Substitutions in a minibinder against a Planctomycetaceae histidine kinase

An isoleucine on one strand of the target, a histidine kinase from Planctomycetaceae, lies where separate helices of a 66-residue minibinder converge. The site around it spans a largely hydrophobic face of strands and part of a helix. All structures and binding effects described here come from computation, not measurement.

Target sequence, possibly a single domain of the protein: MGFFDRFKSKPAAATVSSADSVARIMVVLECDGDQVLFILLADDGTINRMGTGTEDNREQGLFIGVIDTVAFVTVRSVCSPVLDDWIGGYGDPDAAGKRCKLLVGFQTSAGAELLSQWEYGTESKGPPAEVIAVVKRAVQATEDWYAEQKALSADG

Starting binder sequence: LRFLEELRERYKGRLDEEEEKYFEEFLKLLSSPVFKRQHEEGEITYEKAVEAFEEFLRIFRVLRRR

Folding the sequences together gives this model.
């Protein structure tokens, strides 16, 4: 029985910082039971977007299509190594204000899925700045595309 | 389109009330000029769009679970 072979058999865990790297980024925000933001953005430019991140989200519509792959690259660029410390589920027992649930997710090209999930109140401490940075960049990178889809859909 | 009818059969009885609203929006999208142009230019397939919608449902259900 090889002592070293046994201790080396466990495969390396997937990480956000891995060079093999994130192929899809997901952001979902729900406030007071209403889904106000959904973004899925893949490295091939496949995009799914619903909502603006504000509470007037019901009439915004779901769009699926393709965006310039620079959008994914831009969002990936703010995913710092510290995000690996925030994989898991986190709740604020002292949550105040509107109750929000945030999911920031990463899928690797090998199919691993890493989720950072937060339950918090809008008037108390929320998710870490590094998690919020991903959310903000994902909205920024896809906003013009989303506006264009809505405008083209309205033209009929 | 027969593909949209096939999608309706595929999801029949498998969606709750809120998910059915999202499914109807998805069907409207697949029939829209904006999606049709991307499809005709080869940028996206119906199968890829269905995969993206399936991921939307899965993640939506994950968030609602807790």
């Amino acid at each position: 029985m090889g002592f070293f072979d046994r201790f080396k058999s466990k495969p390396a865990a997937a990480t956000v910082s891995s060079a093999d790297s994130v192929a899809r980024i997901m952001v979902v925000l729900e406030c007071d039971g209403d889904q106000v933001l959904f973004i899925l953005l893949a490295d091939d430019g496949t995009i799914n977007r619903m909502g603006t991140g504000t509470e007037d989200n019901r009439e915004q519509g779901l769009f699926i299509g393709v965006i310039d792959t620079v959008a994914f690259v831009t969002v990936r660029s703010v995913c710092s190594p510290v995000l690996d410390d925030w994989i898991g589920g986190y709740g604020d027992p002292d949550a105040a204000g509107k109750r929000c649930k945030l999911l920031v997710g990463f899928q690797t090209s090998a199919g691993a899925e890493l989720l950072s999930q937060w339950e918090y109140g809008t008037e108390s401490k929320g998710p870490p700045a590094e998690v919020i940075a991903v959310v903000k960049r994902a909205v920024q990178a896809t906003e013009d595309w989303y506006a264009e889809q809505k405008a083209l859909s309205a033209d009929g | 389109l027969r593909f949209l009818e096939e999608l309706r059969e595929r999801y029949k009885g498998r969606l709750d009330e809120e998910e059915e609203k999202y499914f109807e929006e998805f069907l409207k999208l697949l029939s829209s000029p904006v999606f049709k142009r991307q499809h005709e230019e080869g940028e996206i397939t119906y199968e890829k769009a269905v995969e993206a919608f399936e991921e939307f449902l899965r993640i939506f259900r994950v968030l609602r679970r807790r």

Each variant is compared with the baseline, the best design up to that point. Substitutions always refer to the binder.

According to the prediction, changing phenylalanine 60 to leucine makes the binder far better at holding the target. On helix 4, the ring meets the target's Gln35, whereas leucine also reaches Phe38. The smaller side chain probably fits more easily, even though binder Glu55 loses its salt bridge to target Arg24. This variant becomes the baseline.

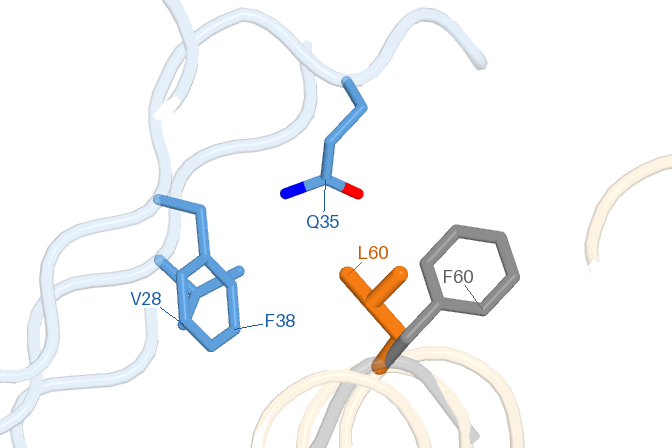
Phenylalanine 60 to leucine near Val28, Gln35 and Phe38, with the old side chain gray, the new one orange and target residues blue. Only one of the repeated predictions is pictured each time, with dashes for its possible hydrogen bonds; the discussion ignores those that don't recur across predictions.

Changing glutamate 43 to aspartate has little predicted consequence for complex formation. Both acids rest against target Val66 from a binder loop, so the extra length of glutamate appears unimportant. The baseline stands.

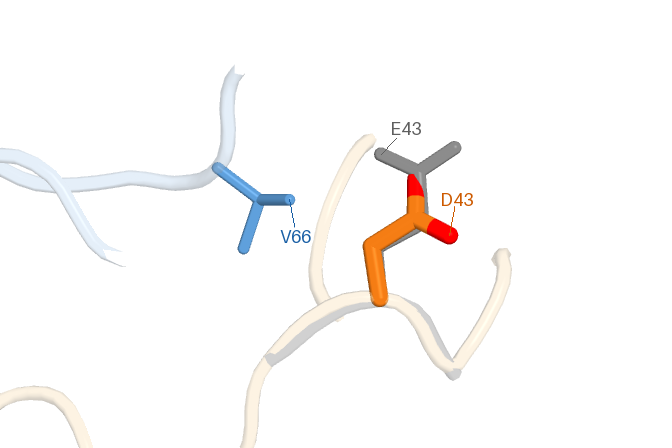
Glutamate 43 to aspartate, with target Val66.

Predicted affinity for the phenylalanine 56 to leucine variant goes down sharply. From helix 4, the ring spans the target's Phe38, Met50 and Leu62, while leucine retains only Phe38. This broad hydrophobic patch seems to need a large side chain, and Phe56 stays.

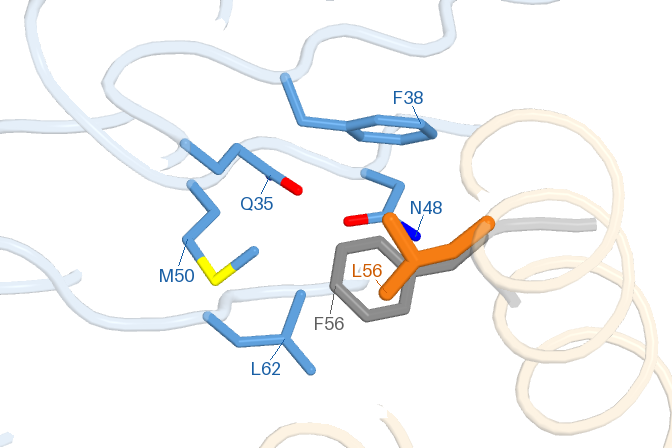
Phenylalanine 56 to leucine, with target Phe38, Met50 and Leu62.

With isoleucine 44 changed to threonine, the binder is expected to bind much less readily. The loop isoleucine covers target Gly65 and Val66, but the smaller, more polar threonine only grazes Val66. Binder Gln38 also loses its hydrogen bond to the Val66 backbone, suggesting that nonpolar bulk helps seat this region. Ile44 is retained.

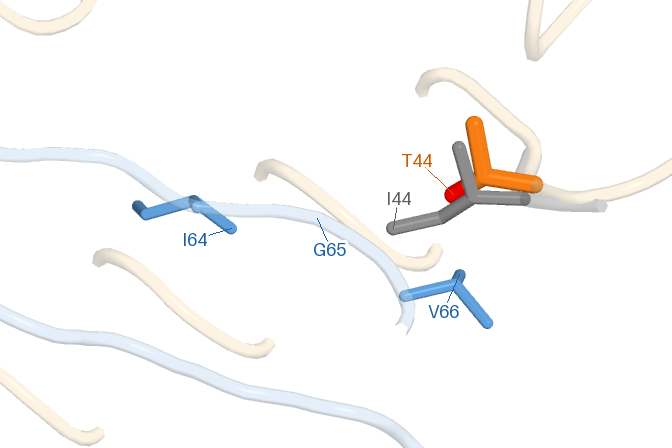
Isoleucine 44 to threonine, with target Ile64, Gly65 and Val66.

Once leucine 60 is changed to methionine, the binder is predicted to bind much as before. Both touch the target's Gln35 and Phe38, consistent with a position that prefers a medium-sized, flexible side chain to a ring. Leu60 stays.

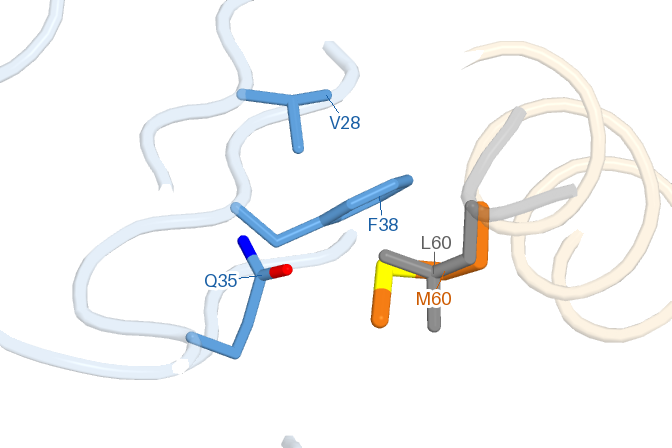
Leucine 60 to methionine, with target Val28, Gln35 and Phe38.

In the prediction, changing arginine 66 to tyrosine leaves the binder about as good at holding the target. The C-terminal arginine forms a salt bridge with target Glu119. Tyrosine instead lies along Gly89, Gln117, Trp118 and Glu119 and hydrogen bonds to the Tyr90 backbone. The new contacts may simply offset the lost charge pair, and the baseline is unchanged.

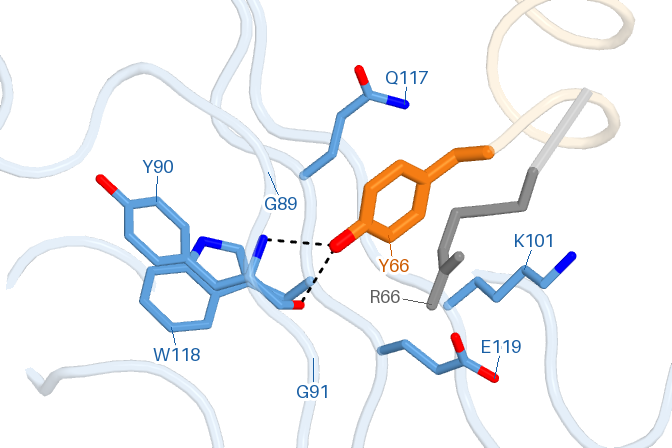
Arginine 66 to tyrosine, with target Gly89, Tyr90, Gln117, Trp118 and Glu119.

Changing arginine 58 to leucine and isoleucine 59 to serine brings a predicted loss in complex formation. Position 58, on helix 4, trades a salt bridge with target Glu113 for contact with Phe4. Position 59 gives up the target's Met26 and Leu103, keeps Phe38, and gains Val28 and a hydrogen bond to Gln35. Either the lost charge pair or the reduced hydrophobic cover could be responsible, and neither substitution is kept.

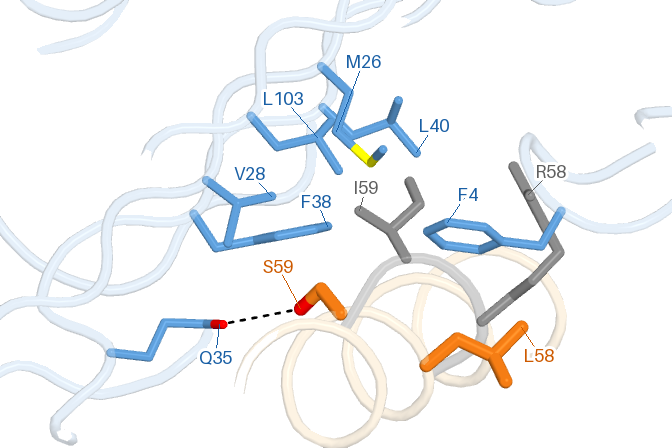
Arginine 58 to leucine and isoleucine 59 to serine, with target Phe4, Met26, Val28, Gln35 and Phe38.

Predicted affinity for the variant combining leucine 29 to phenylalanine and valine 34 to serine goes up. On helix 2, Phe29 meets the same target residues as leucine, Phe63 and Ile64, with a larger surface. On helix 3, valine lies against target Gln149 and Leu152, whereas serine touches Phe63 and hydrogen bonds to Gln149. Aromatic packing and the polar bond may each help, but their effects cannot be separated. Both enter the baseline.

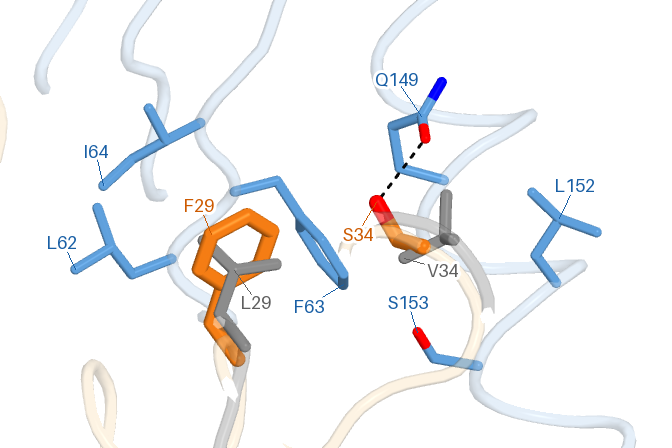
Leucine 29 to phenylalanine and valine 34 to serine, with target Phe63, Ile64, Gln149 and Leu152.

Carrying tyrosine 22 to leucine and arginine 58 to lysine, the binder is expected to bind less readily. On helix 2, tyrosine reaches target Gln35 and Met50, but leucine reaches only Met50. Lysine preserves the salt bridge to target Glu113. The shorter reach at position 22 is a plausible cause, though it is not tested alone, and the pair is discarded.

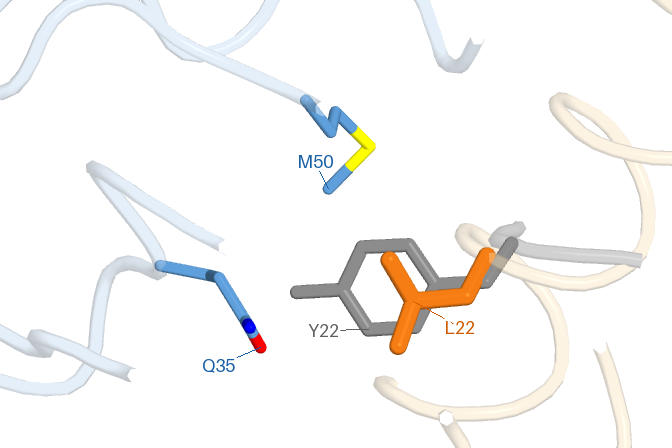
Tyrosine 22 to leucine, with target Gln35 and Met50.

With alanine 52 changed to valine, the modelled binder grips the target more tightly. Alanine, on helix 4, touches target Ile64 and makes a backbone hydrogen bond to Asn48. Valine lacks that bond but nestles against both residues, probably filling spare room. Binder Leu60 no longer reaches target Phe38, yet the variant becomes the baseline.

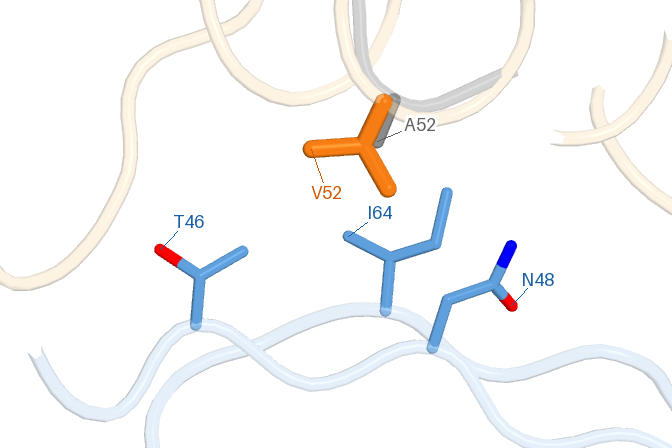
Alanine 52 to valine, with target Thr46, Asn48 and Ile64.

The prediction is that changing glutamate 43 to proline makes the binder far worse at holding the target. Glutamate now only brushes target Val66, and proline makes no lasting contact. So small a difference does not explain the result; proline may instead distort the loop that carries binder Ile44. Glu43 stays.

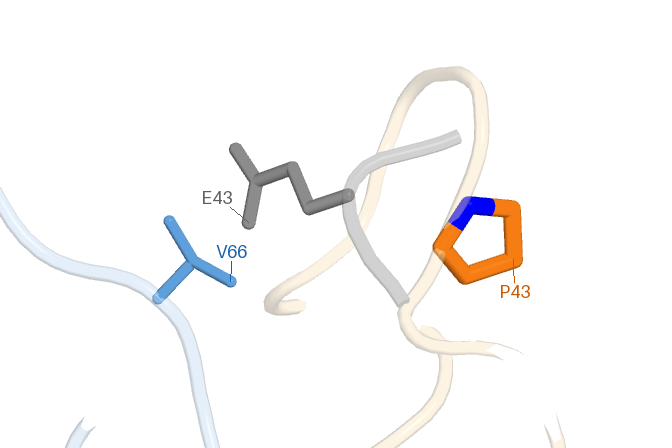
Glutamate 43 to proline, with target Val66.

For complex formation, changing phenylalanine 26 to serine means a large predicted loss. The helix 2 ring rests on target Ile64, while serine merely skims Leu62. Binder Pro33, Ser34 and Phe53 also lose contacts, suggesting that the ring supports the surrounding interface. Phe26 is retained.

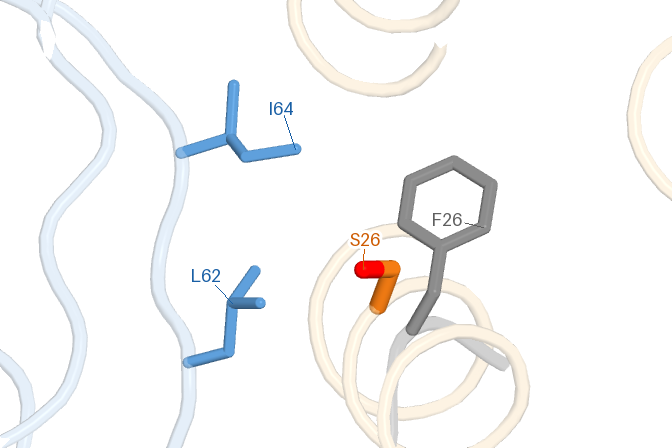
Phenylalanine 26 to serine, with target Leu62 and Ile64.

Predicted affinity stays about the same for the variant with glutamate 18 to aspartate and glutamate 43 to leucine. Position 18, on helix 2, loses a marginal contact with target Gly33, while Leu43 settles more firmly against Val66. Both positions appear peripheral, and the baseline stands.

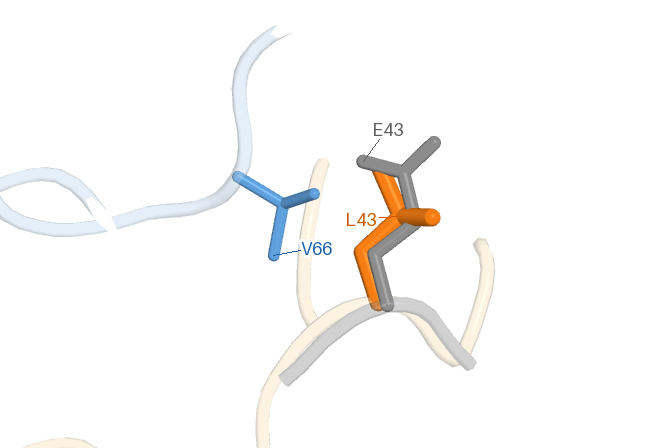
Glutamate 43 to leucine, with target Val66.

With leucine 63 changed to glutamine, the binder is expected to bind about as readily as before. Late in helix 4, leucine contacts the target's Val28, Lys101 and Leu103. Glutamine keeps Val28 and Leu103 and hydrogen bonds to the Lys101 backbone, which may compensate for its polarity. Leu63 stays.

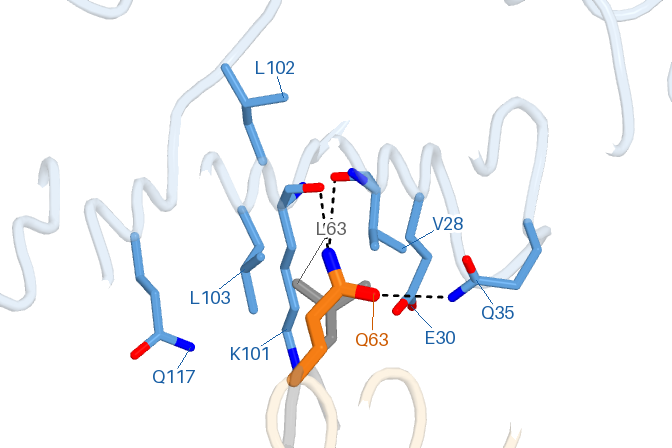
Leucine 63 to glutamine, with target Val28, Lys101 and Leu103.

Once phenylalanine 53 is changed to isoleucine, the modelled binder holds the target more loosely. The helix 4 ring lies against target Leu62, whereas isoleucine makes only glancing contact with Leu62 and Ile64. Hydrophobicity without sufficient reach seems inadequate here, and Phe53 is kept.

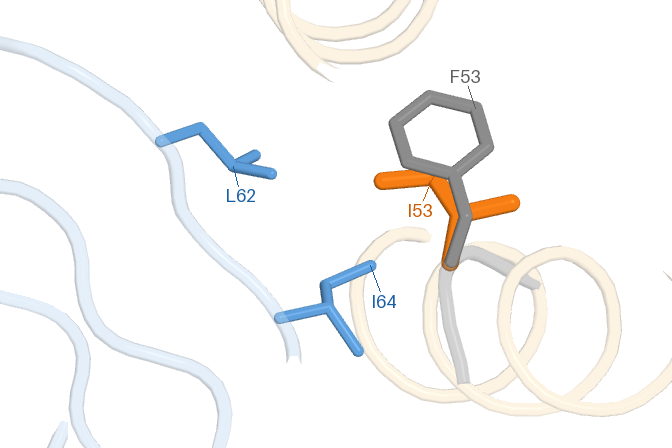
Phenylalanine 53 to isoleucine, with target Leu62 and Ile64.

According to the prediction, changing serine 34 to tryptophan greatly weakens the binder's hold. Tryptophan still hydrogen bonds to target Gln149 and adds Leu152, but loses the serine's contact with Phe63. Binder Gln38 also loses its hydrogen bonds to the backbone of target Ile64 and Val66. The bulky ring probably pushes helix 3 out of place, and Ser34 stays.

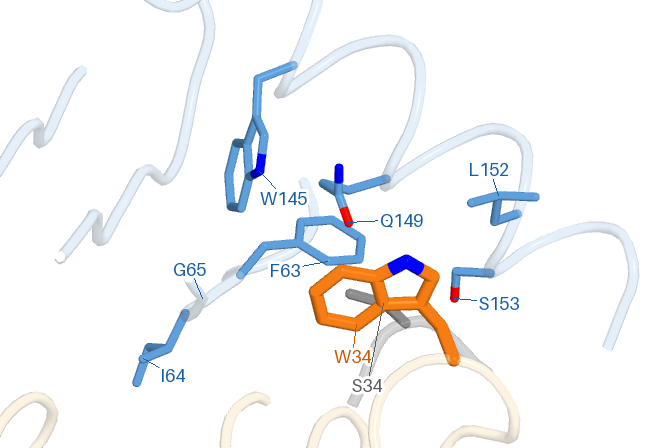
Serine 34 to tryptophan, with target Phe63, Gln149 and Leu152.

Changing phenylalanine 29 to isoleucine and arginine 58 to histidine brings a large predicted loss in complex formation. Isoleucine keeps target Phe63 and Ile64 and adds Leu62, but binder Pro33 and Ser34 lose contacts nearby. Histidine replaces the salt bridge to target Glu113 with a hydrogen bond. Altered packing, weaker charge pairing or both could account for the loss, and neither substitution is kept.

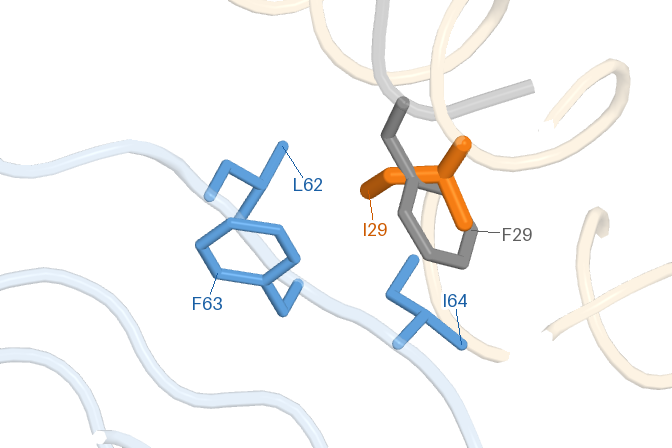
Phenylalanine 29 to isoleucine, with target Leu62, Phe63 and Ile64.

The best design overall combines phenylalanine 60 to leucine, leucine 29 to phenylalanine, valine 34 to serine and alanine 52 to valine. It is predicted to bind far better than the starting design, with a confidently modelled interface.

Final binder sequence: LRFLEELRERYKGRLDEEEEKYFEEFLKFLSSPSFKRQHEEGEITYEKAVEVFEEFLRILRVLRRR

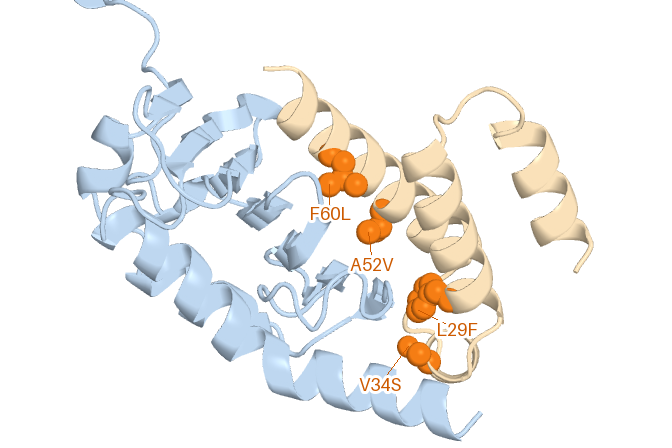
The final complex, with the target pale blue, the binder pale orange and side chains that differ from the start as orange spheres.

The predictions favor close-fitting hydrophobic cover of the target's Phe38, Met50, Leu62 and Ile64. On the binder, that means phenylalanine at positions 26, 53 and 56, isoleucine at 44, valine at 52, and leucine or methionine at 60. They also favor a small residue at 34, where serine bonds to target Gln149, and room for binder Gln38 to bond with the target backbone. Phe29, Tyr22, Ile59 and Arg58, the last paired with target Glu113, belong to the favored binder, although their support comes only from paired substitutions.

Binder positions 18, 63 and 66 appear tolerant, as does 43 apart from proline. The predictions disfavor shrinking the central aromatic side chains, placing small polar residues at 26 or 44, stiffening the loop at 43, and putting large rings at 34 or 60.